Interviewer: A phenylalanine on a strand marks this site on a Peribacillus endonuclease.

The target sequence is: MQQKKYQNQWEKGAQIIERQRDGITPFMAGIVTGFTMGEGSFFLAVKRSKTHKTGFNVVPTFGINLKLDDFEILEQIKNLLGCGTVLKGKKAVMYRVTKFKDVLEIVIPFFDRYPLINVKKDDFNLFKIVVFKFAYGEGKTLEGIEKMVSVRKHMNNGKSAKREN

The starting 66-residue minibinder is: ETRRIQELALELQEQNLTDAYNKVVSIASGPDAGSEDGKERLDVAIEYFEEVRDDLIELIEFIRKQ

Designer: Every structure and binding outcome here is predicted, not measured. All replacements are in the binder.

Interviewer: If we swap in I5S/Q15F, does the binder hold on any differently?

Designer: Yes, predicted binding falls sharply. In helix 1, Ile5 nestles against target Phe56, Leu142 and Ile145, while Gln15 meets target Arg152 and Lys153. Serine probably covers that hydrophobic patch poorly, but the variant has no reliable pose, and either replacement could be responsible.

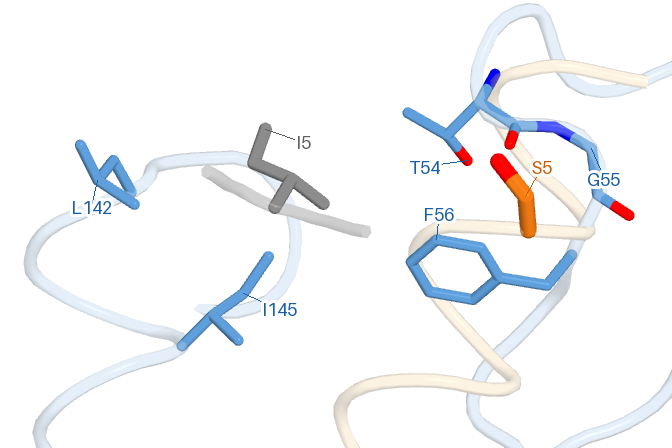
I5S overlaid on the earlier pose near target Phe56, Leu142 and Ile145, with the old side chain gray, the new orange and target residues blue. Dashes in these pictures mark polar contacts in a single prediction; the discussion ignores those that don't recur across predictions.

Interviewer: Which binds more tightly, N16F/D19W or the baseline, our best design so far?

Designer: The baseline, by a wide predicted margin. Its Asn16 hydrogen-bonds to the target's Leu44 backbone and Arg152, and its Asp19 pairs with target Arg152 and Arg163. Bulky aromatics presumably cannot replace that polar network, and no convincing pose emerges.

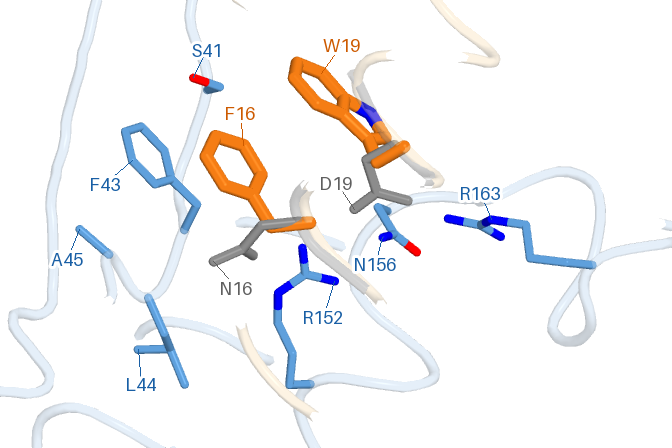
N16F/D19W overlaid on the earlier pose near target Leu44, Arg152 and Arg163.

Interviewer: Does Y48N/E58W hurt binding?

Designer: No, it is predicted to help, and becomes the baseline. In helix 2, Tyr48 only grazes the target, whereas Asn48 hydrogen-bonds to target Asn65. Trp58 keeps glutamate's contact with target Arg48 and also reaches Phe56. Either gain might outweigh the polar contacts lost elsewhere.

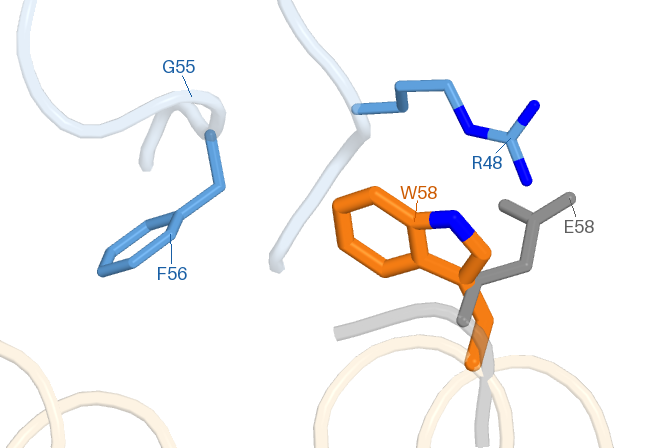
E58W beside target Arg48 and Phe56.

Interviewer: Is binding preserved in A9I/R41K/E47K?

Designer: No, modelled binding is greatly reduced, and the pose shifts. Ile9 adds contact with target Val46, but Lys41 loses arginine's salt bridge to target Glu39. Lys47 gives up glutamate's hydrogen bonds to the target backbone at Lys90, Lys91 and Ala92, where positive charge is probably unwelcome.

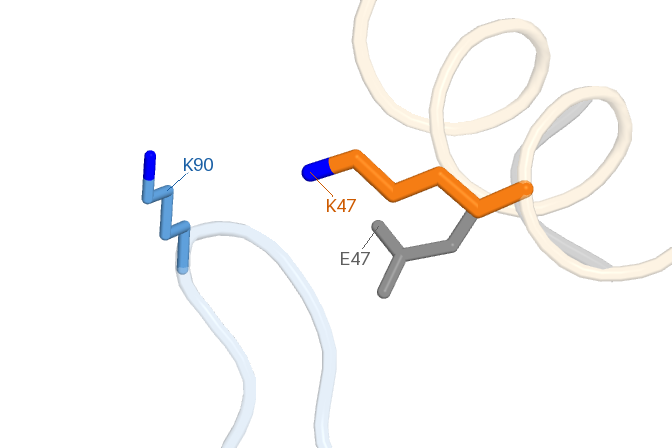
E47K near target Lys90, with the old binder overlaid on the new pose.

Interviewer: What's the likely effect of L8M/Q15I/D19G?

Designer: A large predicted loss, with no dependable pose. Baseline Leu8 rests against target Ile145 and Val149, while Gln15 and Asp19 engage target Arg152. Glycine removes a charge partner and may loosen the helix, though its share is uncertain.

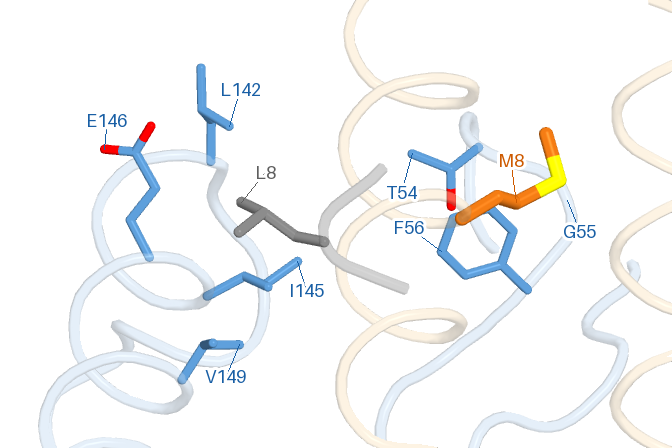
L8M overlaid on the earlier pose near target Ile145, Glu146 and Val149.

Interviewer: After A9M/F62Y, does binding go down?

Designer: No, it is predicted to stay level, so the baseline stands. Met9 trades target Phe56 for Val46 and Val58. Tyr62 keeps target Phe56 but leaves Thr54 and Gly55. The gains and losses may cancel.

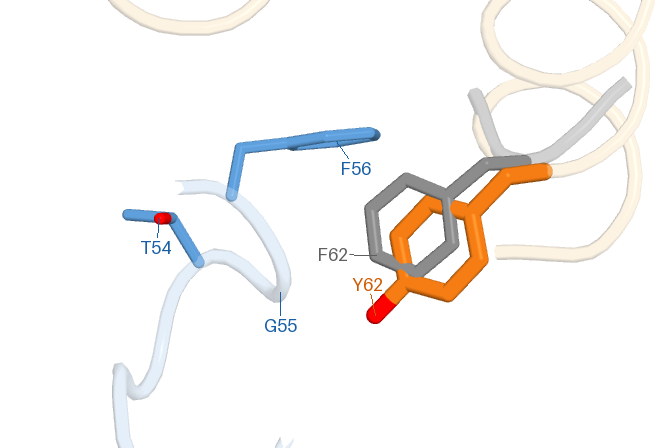
F62Y beside target Thr54, Gly55 and Phe56.

Interviewer: Does swapping in A9P/V44A change the binder's hold?

Designer: Yes, its computed hold is much weaker, and the pose moves. Val44 fits against target Asn65, Leu66, Lys67 and Ala92; alanine reaches only the last. Pro9 still touches target Phe56, but may distort helix 1.

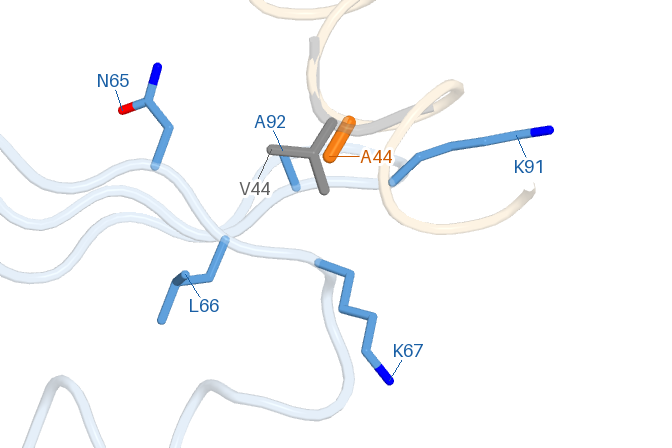
V44A beside target Asn65, Leu66, Lys67 and Ala92.

Interviewer: Compare E14D/E47W/F62S with the baseline: which binds more tightly?

Designer: The baseline is strongly favored in the prediction. Trp47 reaches target Met94 but forfeits glutamate's backbone hydrogen bonds. Little Ser62 loses the ring's contacts with target Thr54 through Phe56. Binder position 14 has no lasting contact either way.

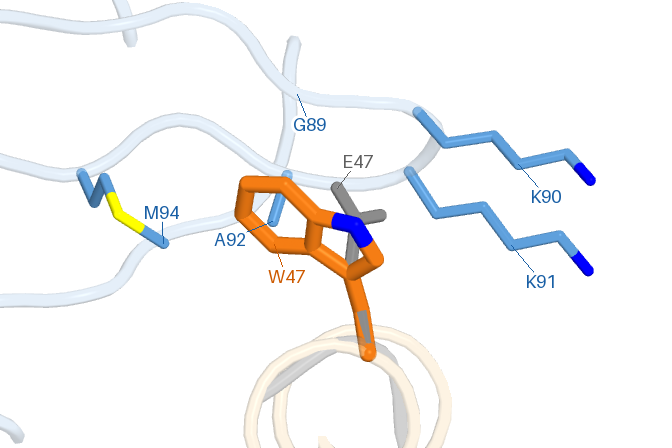
E47W beside target Gly89, Ala92 and Met94.

Interviewer: Does E14A/Q15G/N48F hurt binding?

Designer: Yes, predicted binding suffers badly, and no trustworthy pose remains. Phe48 cannot make asparagine's hydrogen bond to target Asn65, and Gly15 has no side chain to lay against target Arg152. Either could matter.

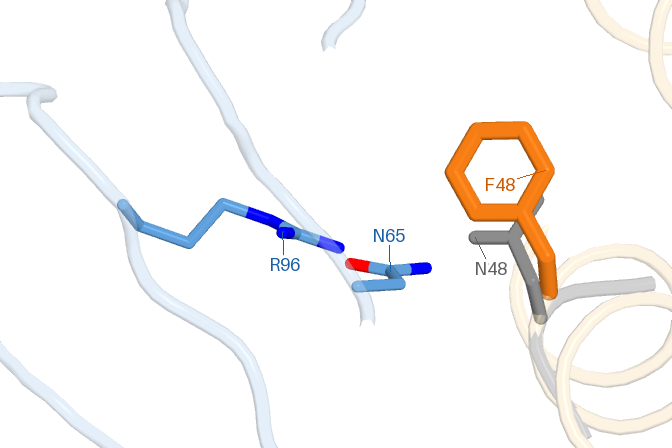
N48F overlaid on the earlier pose near target Asn65 and Arg96.

Interviewer: Does the Q15E/E47L variant preserve binding?

Designer: No, a steep drop is predicted. Glu15 still meets target Arg152 and adds Lys153, so suspicion falls on Leu47. It touches target Ala92, but its side chain cannot accept hydrogen bonds from the backbone there.

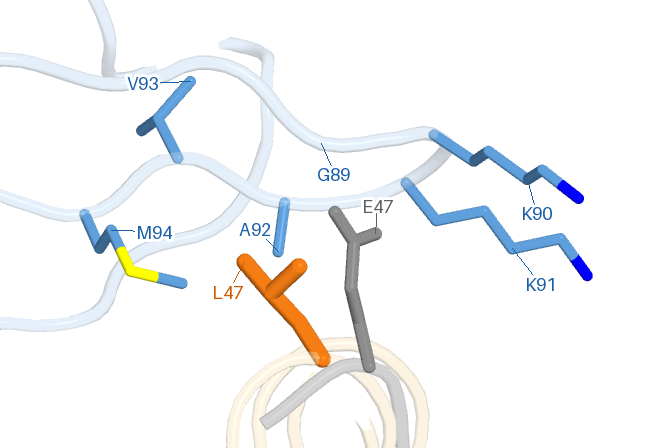
E47L beside target Lys90, Lys91 and Ala92.

Interviewer: What should we expect from E11Q/Q15D/V44Y?

Designer: A large loss in computed binding. Gln11 loses glutamate's salt bridge to target Lys153, but Asp15 forms one. Tyr44 keeps valine's neighbors and hydrogen-bonds to target Glu39. These contacts don't explain the drop.

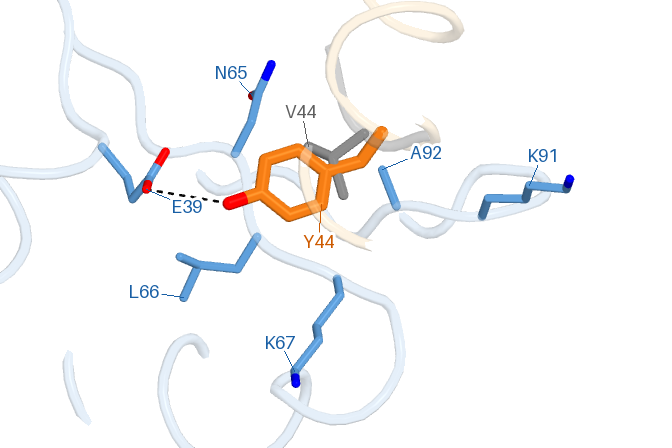
V44Y beside target Glu39, Asn65 and Lys67.

Interviewer: Does binding go down after E14D/R41E/E47H?

Designer: Yes, it is predicted to decline. Glu41 faces target Glu39 with a like charge where arginine forms a salt bridge. His47 lies against target Ala92 and Met94 without the backbone hydrogen bonds. Both plausibly contribute, while the binder's Asp14 stays uninvolved in contacts.

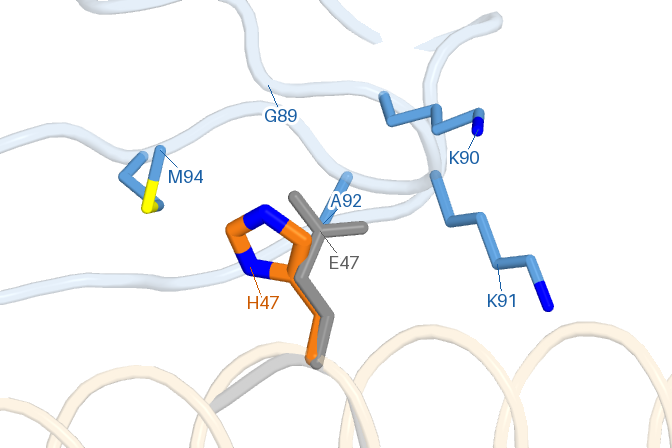
E47H beside target Ala92 and Met94.

Interviewer: With Q6L/A9M swapped in, does the binder hold on differently?

Designer: Not really; the prediction is about the same, and neither replacement is kept. Gln6 brushes target Phe56, whereas leucine meets target Thr54. Met9 extends to target Val46, Asn57 and Val58, perhaps offset by losses such as binder Arg4's salt bridge to target Glu146.

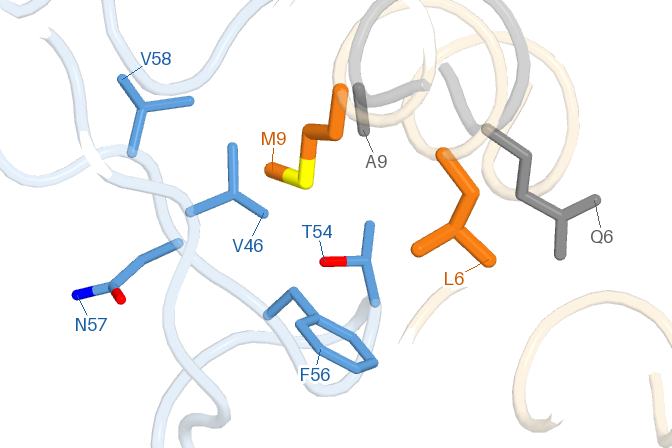
Q6L/A9M beside target Val46, Thr54, Phe56 and Val58.

Interviewer: Which binds more tightly, E47K/E51T or the baseline?

Designer: The baseline, by far, in the prediction. Neither new side chain keeps a stable contact. Since binder Glu51 only skims target Met94 and Arg96, losing glutamate's backbone hydrogen bonds at binder position 47 is the likelier cause.

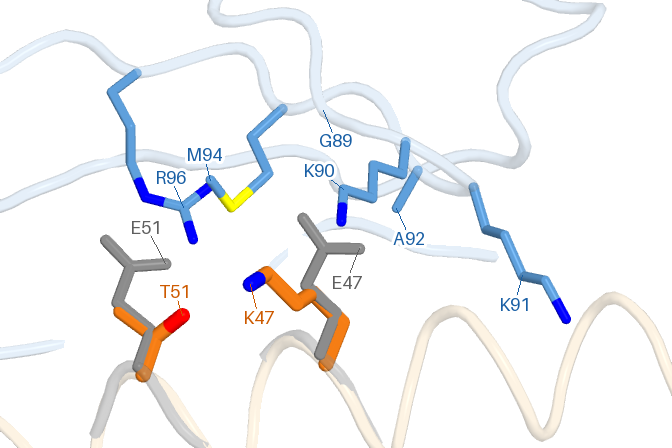
E47K/E51T near target Lys90, Lys91, Met94 and Arg96.

Interviewer: Does L12I/K23R/E51M hurt binding?

Designer: No, modelled binding improves, and this becomes the baseline. Ile12 keeps leucine's contacts with target Leu44, Val46, Val58 and Val149, and Arg23 retains the salt bridge to target Glu39. Met51 settles against target Met94, while binder Ala9 and Leu59 gain target Val46. Better hydrophobic contact may explain it, but no replacement is isolated.

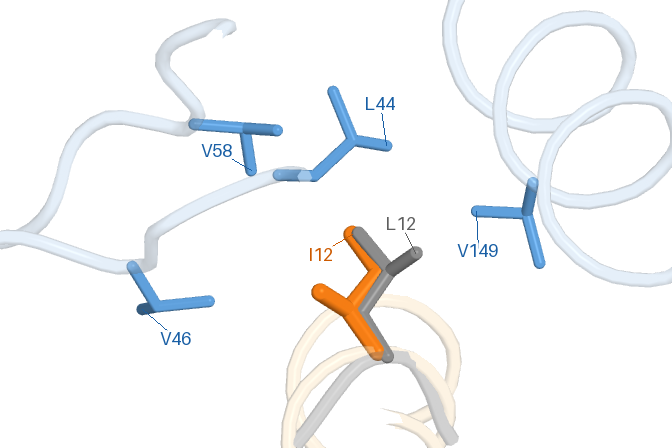
L12I among target Leu44, Val46, Val58 and Val149.

Interviewer: Is binding preserved in A9M/N22D?

Designer: Yes, predicted binding is essentially unchanged, so the baseline stays. Met9 adds target Val58 and Ile145, and Asp22 pairs with target Arg163 where asparagine has no partner. However, binder Ile5 and Gln6 lose target Phe56, possibly cancelling the benefit.

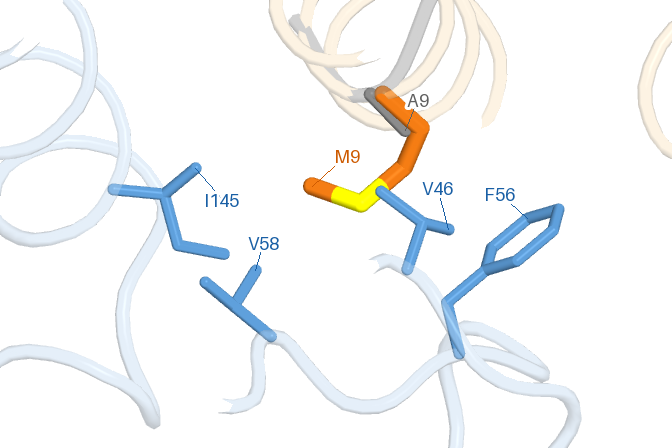
A9M among target Val46, Phe56, Val58 and Ile145.

Interviewer: Which design comes out best overall?

Designer: The predictions favor the one carrying Y48N/E58W and L12I/K23R/E51M: ETRRIQELALEIQEQNLTDAYNRVVSIASGPDAGSEDGKERLDVAIENFEMVRDDLIWLIEFIRKQ

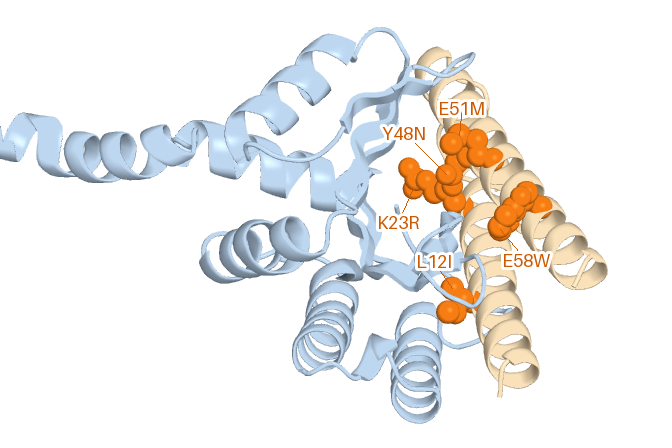
The final complex, with the target pale blue, the binder pale orange and side chains changed from the start as orange spheres.

Interviewer: What does this target want from a binder?

Designer: The predictions favor hydrophobic side chains at binder positions 5, 8, 12, 59 and 62, covering the patch around target Val46, Phe56 and Val149. Alanine suffices at position 9, where variants with methionine bring no net gain. Beside that patch, binder Asn16 and Asp19 supply polar partners for target Arg152.

The most consistent signal is binder Glu47, which accepts hydrogen bonds from the backbone of the target's lysine-bearing loop: every variant replacing it has weaker predicted binding. The favored binder also has positive charges at 23 and 41 facing target Glu39, a compact valine at 44, a hydrogen-bonding asparagine at 48, methionine at 51 and tryptophan at 58.

The predictions discourage proline or glycine within helix 1, aromatics at 16 and 19, negative charge at 41, and shrinking 5, 44 or 62. Variants replacing binder Gln15 also fare poorly. Because the replacements come in groups, each of these preferences remains an inference.